Client: My target is bacterial ribosome-binding factor A, which helps the small ribosomal subunit mature.

Target sequence: MSFRIQKVNSLIKEQIAEILTRELNLKSGVFLTIVKVDTTKDLRYTRIFISVFPEGDRKYVLTALKNEKINIQKILHNKLHLKIMPKVIFKLDTTEAEADKIEKILRKIKKEDK

Starting minibinder: SLEEKLAELQVVQFKKAMEKEMEENPDEKSAEPYLRGFLRIALRAMRQHKDNPELVAKFEKMIEEMIEKYKEVVKNQ

Co-folded model of the target and the binder:
Amino acid sequence: MSFRIQKVNSLIKEQIAEILTRELNLKSGVFLTIVKVDTTKDLRYTRIFISVFPEGDRKYVLTALKNEKINIQKILHNKLHLKIMPKVIFKLDTTEAEADKIEKILRKIKKEDK
Amino acid sequence: SLEEKLAELQVVQFKKAMEKEMEENPDEKSAEPYLRGFLRIALRAMRQHKDNPELVAKFEKMIEEMIEKYKEVVKNQ
């Protein structure tokens, strides 16, 4: 990945996190985090991978993002001032790399409770 | 770096939100998903920033605090 694309990804990640906090009004108890940002070399598309809690609200969050996508893109464009502004695509992150560690922690908590 | 500061802010904000949700939903069945959600985010941040031991130590402390908060919330049910 080129240095320019890495810089673009970092700038978008920072700005998109702030934009979503302000503009996306999710129902109480539902949370979204940005996992990674991946911009194509031609700068046409940026994939924003998100994590949703609880997992049962993933569709709800994707729908909320879809409804706000045009506004989110306008705000991002105004903040970044890039010559070519990528089209934003929201994707769910399905990586479970930490699952075994989480289960070990939870089992330990149950043992200590007794 | 800016990326490291963003990661720390994200984990801190998520910790506060999950603590609030556990306090409002204190039975074990309802509170556990919030602990799981926090653990996933914090552990991922530790892996992503493994070469920054100060930041890793901060995330480890937040995990310990969150585990203790969970235990207190569930115990006082």
């Amino acid at each position: 990945m080129s240095f320019r694309i890495q810089k673009v990804n970092s700038l978008i990640k920072e700005q998109i996190a702030e934009i979503l906090t302000r503009e996306l009004n999710l129902k109480s108890g539902v949370f979204l985090t940005i996992v990674k940002v991946d911009t194509t070399k031609d700068l046409r598309y940026t994939r924003i991978f998100i994590s949703v809690f609880p997992e049962g609200d993933r569709k709800y969050v994707l729908t909320a993002l879809k409804n706000e996508k045009i506004n989110i893109q306008k705000i991002l464009h105004n903040k970044l001032h890039l010559k070519i502004m990528p089209k934003v695509i929201f994707k769910l992150d399905t990586t479970e790399a930490e699952a075994d560690k989480i289960e070990k922690i939870l089992r330990k908590i149950k043992k200590e409770d007794k | 770096s800016l990326e490291e500061k963003l990661a720390e802010l994200q984990v801190v904000q998520f910790k506060k939100a999950m603590e609030k949700e556990m306090e409002e939903n204190p039975d074990e069945k309802s509170a556990e998903p919030y602990l799981r959600g926090f653990l996933r985010i914090a552990l991922r941040a530790m892996r992503q920033h493994k070469d920054n031991p100060e930041l890793v130590a901060k995330f480890e402390k937040m995990i310990e605090e969150m585990i203790e908060k969970y235990k207190e919330v569930v115990k006082n049910q």

Where does the binder sit?

Consultant: Its first helix lies across the target's strand residues F31 and T33. Its second reaches V35 and, with the third, meets a target helix bearing hydrophobic I102, I105, L106 and I109 among charged neighbours. All structures and outcomes here are computed predictions, not measurements.

Client: Suppose someone swaps L2->K + R36->S into the binder. Would that be a predicted upgrade?

Consultant: No, more of a wash. Binder K2 leans on target E14, which leucine only grazes, but S36 gives up arginine's salt bridge with target E103 and most of its contact with L106. A gain may offset a loss, or neither may matter much. We keep the starting design.

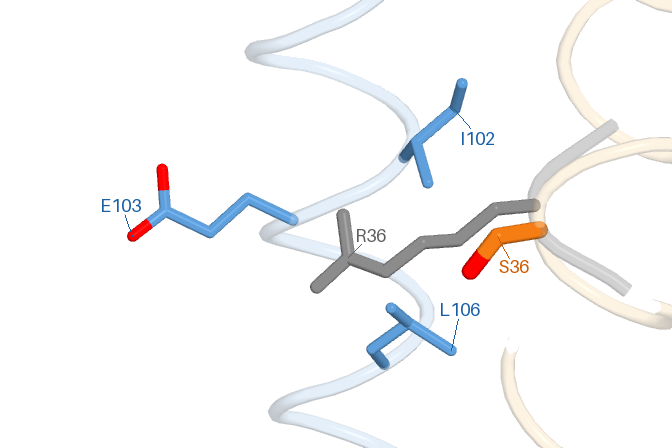
R36->S near target I102, E103 and L106, with the old side chain gray, the new one orange and target residues blue. Here and below, any dashes link polar atoms that lie close in one sampled model; the discussion ignores those that don't recur across predictions.

Client: What's the binding verdict on F14->W + R36->E?

Consultant: Unfavorable: weaker predicted binding. The binder has no reliable placement, so I can only reason from the old contacts. Tryptophan may crowd target F31 and T33, where F14 rests, and glutamate would face target E103 with a like charge.

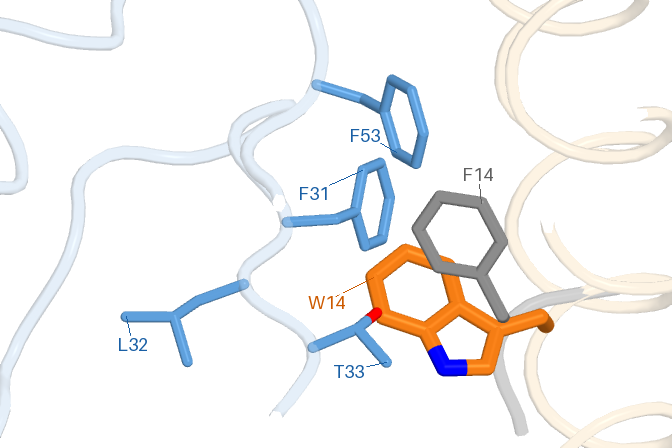
F14->W with target F31, L32, T33 and F53.

Client: Compare R47->F with the best design so far: which should bind more tightly?

Consultant: The existing design, by prediction. Binder R47 forms a salt bridge with target E98, which phenylalanine cannot do. The variant's position is uncertain, but this lone substitution suggests that an aromatic ring is a poor replacement beside that acid.

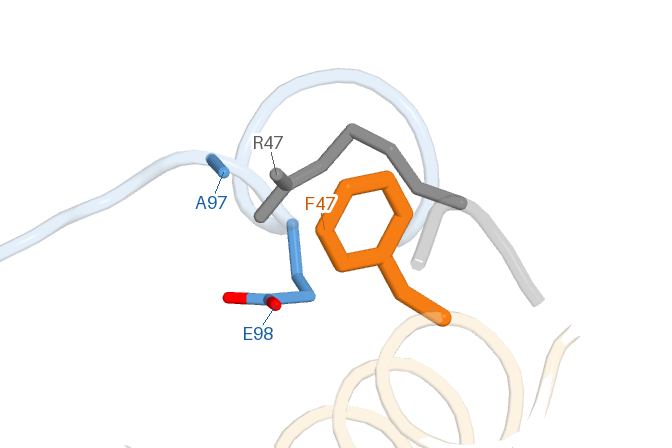
R47->F beside target A97 and E98.

Client: How does Y34->T + L43->W alter recognition of the target?

Consultant: Predicted recognition worsens, and no dependable arrangement emerges. Originally, binder Y34 brushes target G29, while L43 nestles against E98 and K101. Tryptophan may be too bulky there, though losing the tyrosine ring could also matter.

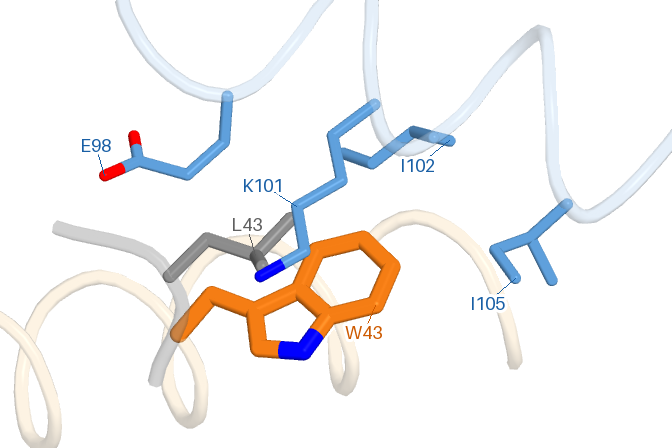
L43->W among target E98, K101, I102 and I105.

Client: Is binding impaired by F14->I + E21->P?

Consultant: No, it's predicted to be preserved. Binder I14 only skims target T33, where phenylalanine covers both F31 and T33, and P21 loses glutamate's contact with F31. The contacts don't explain why this costs so little. Neither substitution is kept.

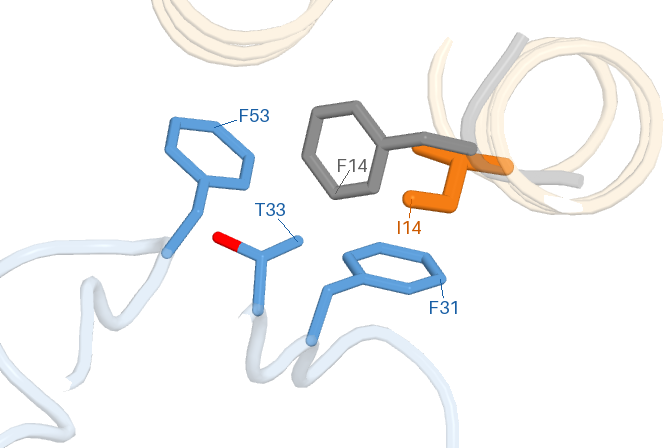
F14->I near target F31, T33 and F53.

Client: Would swapping in L2->E + F14->L be an upgrade?

Consultant: No, the prediction is about level. Binder E2 loses a faint touch on target E14, while L14 still covers F31 and T33, so a smaller hydrophobic group seems adequate. Binder Y34 gains contact with target F31 and a hydrogen bond to the G29 backbone, but binder E32 leaves target L106. The starting design stays.

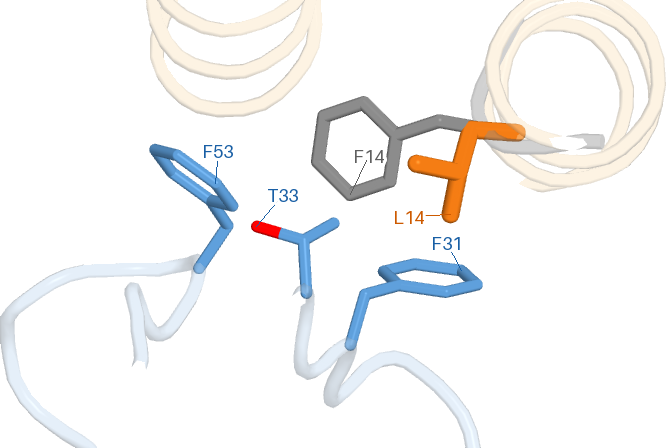
F14->L with target F31, T33 and F53.

Client: What's the verdict on P33->K?

Consultant: Favorable: much stronger predicted binding. Proline, in the binder's second helix, has no lasting target contact, whereas lysine lies against target F53. Elsewhere, binder E3 gains a hydrogen bond to target S10 and a salt bridge with K13, and binder R44 hydrogen-bonds to target T33. Lysine's long hydrocarbon stem suits an aromatic face, and removing proline may let the helix settle better. This becomes the best design so far.

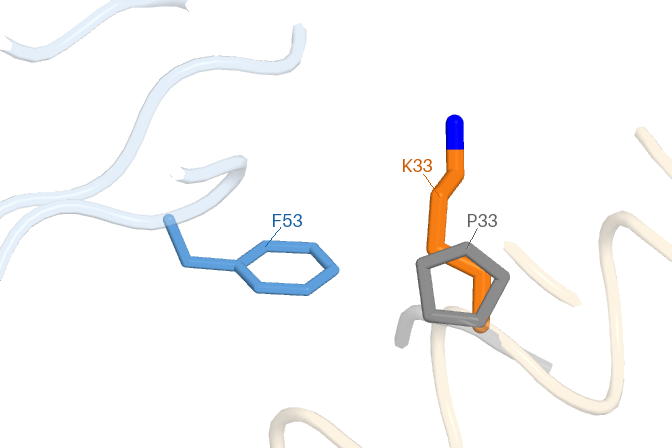
P33->K beside target F53.

Client: Which binds more tightly, that design or its L9->W + Q48->N variant?

Consultant: That design is expected to. Binder Q48 hydrogen-bonds to the backbone of target V35, and the shorter asparagine merely grazes it. W9 brushes target T21, where leucine has no regular partner. Binder L6 shifts from target E14 to A17, binder E3 loses its bond to target S10, and binder E21 leaves target F31, suggesting that the first helix slips.

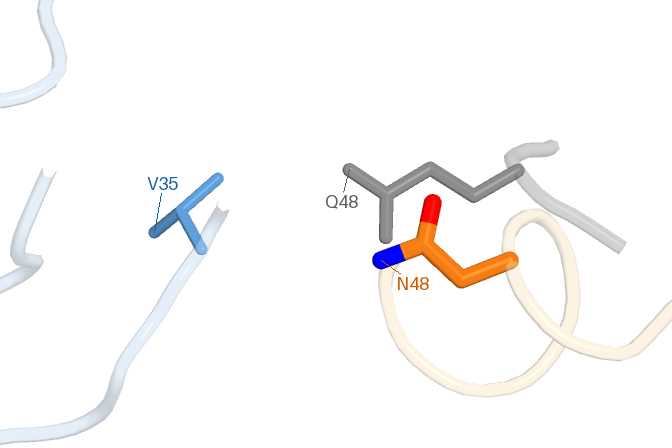
Q48->N beside target V35.

Client: How does L2->M + R36->K alter recognition?

Consultant: It worsens in the prediction. Binder L2 now rests on target E14, and methionine loosens that contact. K36 lies against target I102 and L106 but lacks arginine's bridge to E103, and binder Q48 loses its backbone bond. Since the earlier serine variant lacks the bridge without a net cost, I can't blame that loss alone.

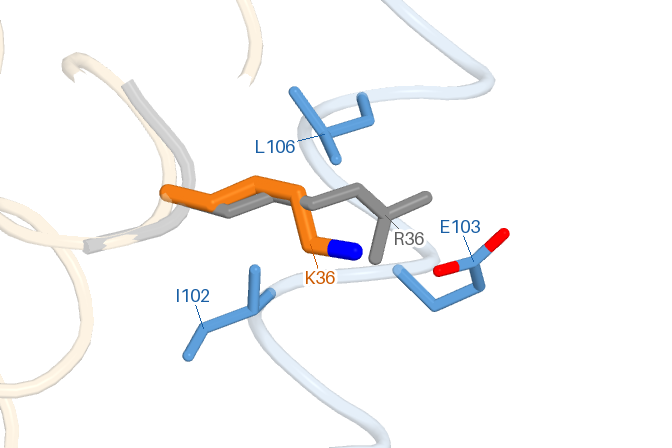
R36->K with target I102, E103 and L106.

Client: Is binding impaired by M18->K + Y70->W?

Consultant: Yes, severely, according to the prediction, which leaves the binder's placement unresolved. Binder M18 ordinarily sits against target F31 and F53, and Y70 against I109. Burying a charge among those rings could be costly, as could forcing a larger ring against I109.

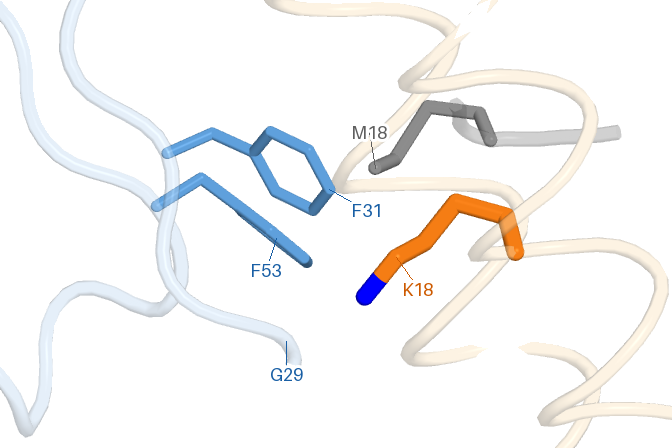
M18->K near target G29, F31 and F53.

Client: Suppose someone swaps in R40->H + I41->V. Is that an upgrade?

Consultant: Yes, a large predicted upgrade. Binder R40 hydrogen-bonds to target S51 and the V52 backbone and pairs with E55, but also sits near the positive R58. Histidine trades all that for light contact with target S51, T95, E98 and I102. Valine eases away from target T33, and binder E3 nestles closer to target S10. Relief of repulsion or crowding may outweigh the lost bonds. Both substitutions join K33 in the best design so far.

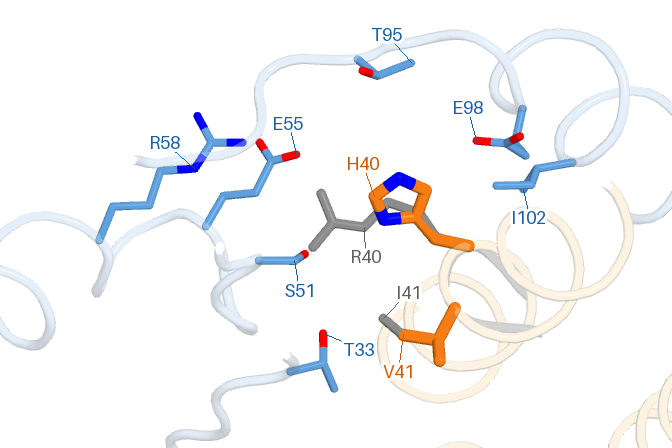
R40->H + I41->V amid target T33, S51, E55, R58, T95, E98 and I102.

Client: What's the binding verdict on E3->V + R47->V?

Consultant: Unfavorable: far weaker predicted binding. Binder E3 loses its hydrogen bond to target S10 and its bridge to K13, and R47 loses its bridge to target E98. The valines hardly reach S10 and E98. These polar spots probably need length and complementary charge, though I can't divide the cost between them.

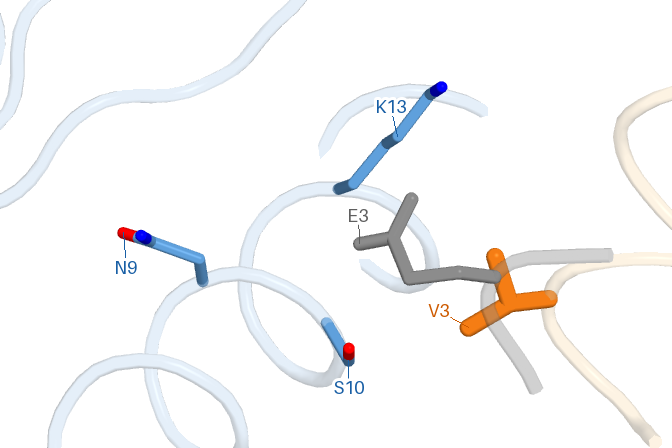
E3->V near target N9, S10 and K13.

Client: Compare Q13->E + Q48->N with the best design so far. Which holds the target more tightly?

Consultant: The best design so far, as modelled. Binder position 13 has no persistent target contact with either residue. N48 again lacks the bond to target V35, and binder E3 sits less snugly against target S10. The lost bond is the more visible suspect, but the added charge could contribute.

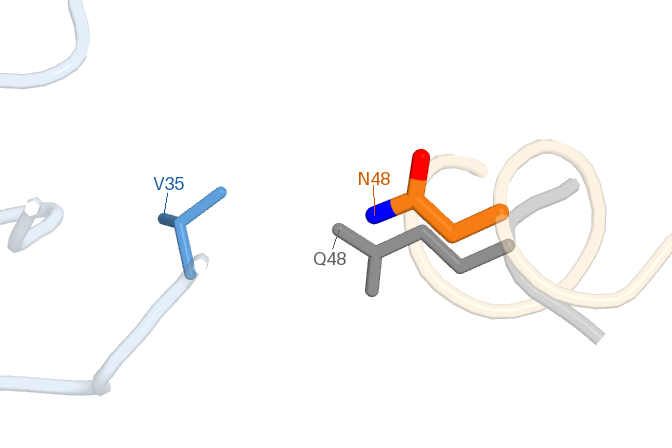
Q48->N next to target V35.

Client: How does L9->W + Q48->N alter recognition now that the binder carries H40 and V41?

Consultant: Predicted recognition worsens sharply. Neither leucine nor tryptophan at binder position 9 holds a target contact here, so the ring offers nothing to replace the lost bond to target V35. Binder E3 also loosens against target S10. The contacts don't explain why the drop is so large.

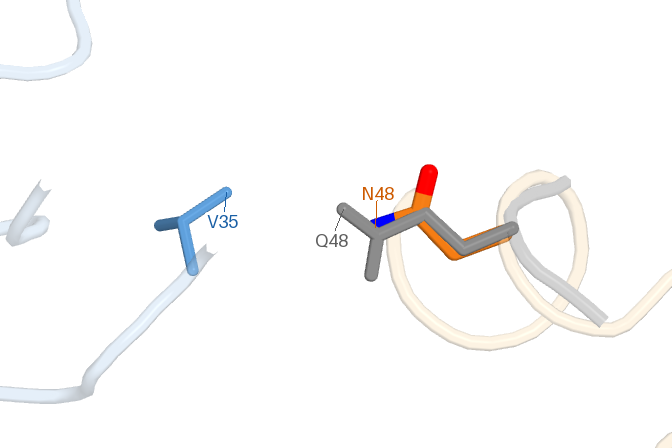
Q48->N and the target's V35.

Client: Is binding impaired by V41->I + F59->L?

Consultant: Yes, it's predicted to suffer. Isoleucine restores fuller contact between binder position 41 and target T33, while binder E3 eases off target S10. Position 59, in the binder's third helix, stays clear of the target either way. Extra bulk at 41 may prop the partners apart, or leucine at 59 may disturb the binder's own fold.

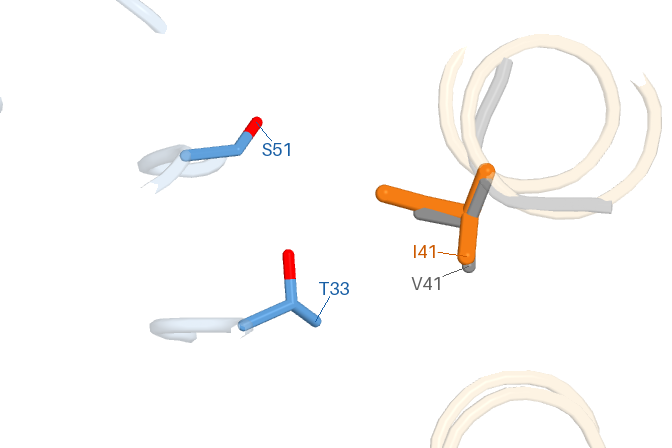
V41->I near target T33 and S51.

Client: Would H40->R + Q48->N be an upgrade?

Consultant: No, a predicted downgrade. Binder R40 replaces histidine's light contacts with a bridge to target E55, but again approaches the like-charged R58. N48 lacks the bond to target V35, and binder E3 is looser on target S10. With both changed, this doesn't establish that histidine beats arginine.

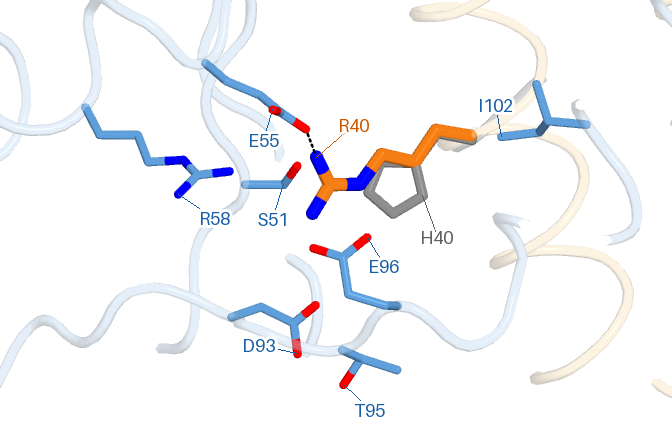
H40->R among target S51, E55, R58, D93, T95, E96 and I102.

Client: What's the verdict on Q48->N alone?

Consultant: Unfavorable: weaker predicted binding. Asparagine keeps the amide but is one carbon shorter, apparently too short to bond to the backbone of target V35. Binder E3 also loses its hydrogen bond and close fit with target S10. This substitution is costly by itself, so it could account for some or much of the decline in the pairs containing it.

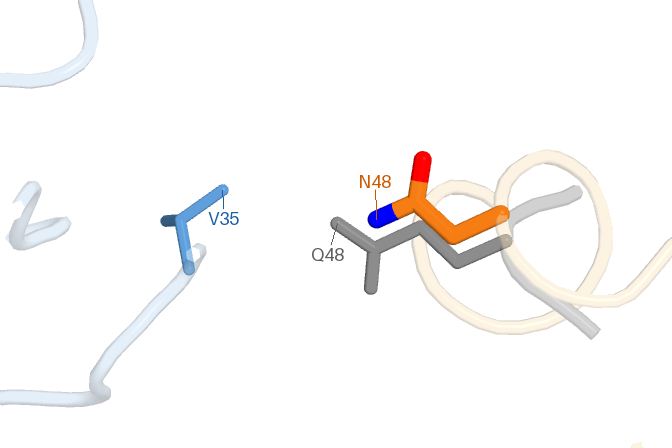
Q48->N alone, with target V35.

Client: Which design comes out best overall?

Consultant: The one carrying P33->K + R40->H + I41->V. It has a confidently modelled interface and is predicted to bind far better than the starting design.

Final sequence: SLEEKLAELQVVQFKKAMEKEMEENPDEKSAEKYLRGFLHVALRAMRQHKDNPELVAKFEKMIEEMIEKYKEVVKNQ

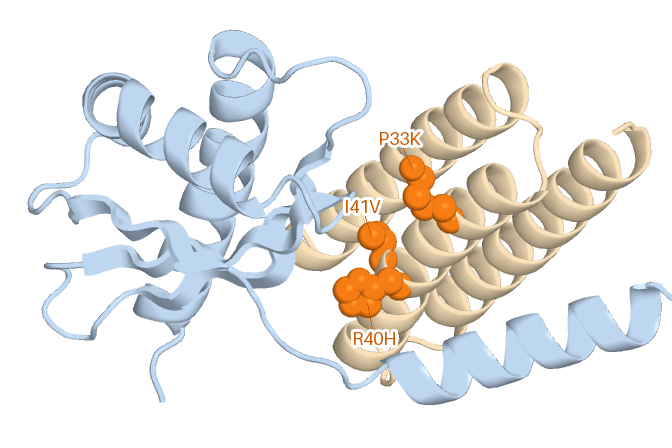
The whole final complex, with the target pale blue, the binder pale orange and side chains that differ from the start as orange spheres.

Client: So what does this target want from a binder?

Consultant: The predictions favor covering its hydrophobic patches. Binder F14, A17, M18, K33 and Y34 together cover target F31 and F53, with lysine preferred over proline at 33 and smaller hydrophobic residues apparently tolerated at 14. Binder L35, L39, I67 and Y70 cover target I102, I105, L106 and I109, with L43 alongside.

Around those patches, they favor polar side chains with enough reach: binder E3 for target S10 and K13, R44 for T33, R47 for E98, and Q48 for the V35 backbone. At binder positions 40 and 41, they favor the compact histidine and valine as a pair, despite fewer hydrogen bonds.

The clearest things to avoid are phenylalanine at 47 and asparagine at 48. Tryptophan at 9, 14, 43 or 70, lysine at 18, glutamate at 36 and valine at 3 or 47 also appear in variants predicted to bind less well, but always with a second substitution, so those cautions are less certain.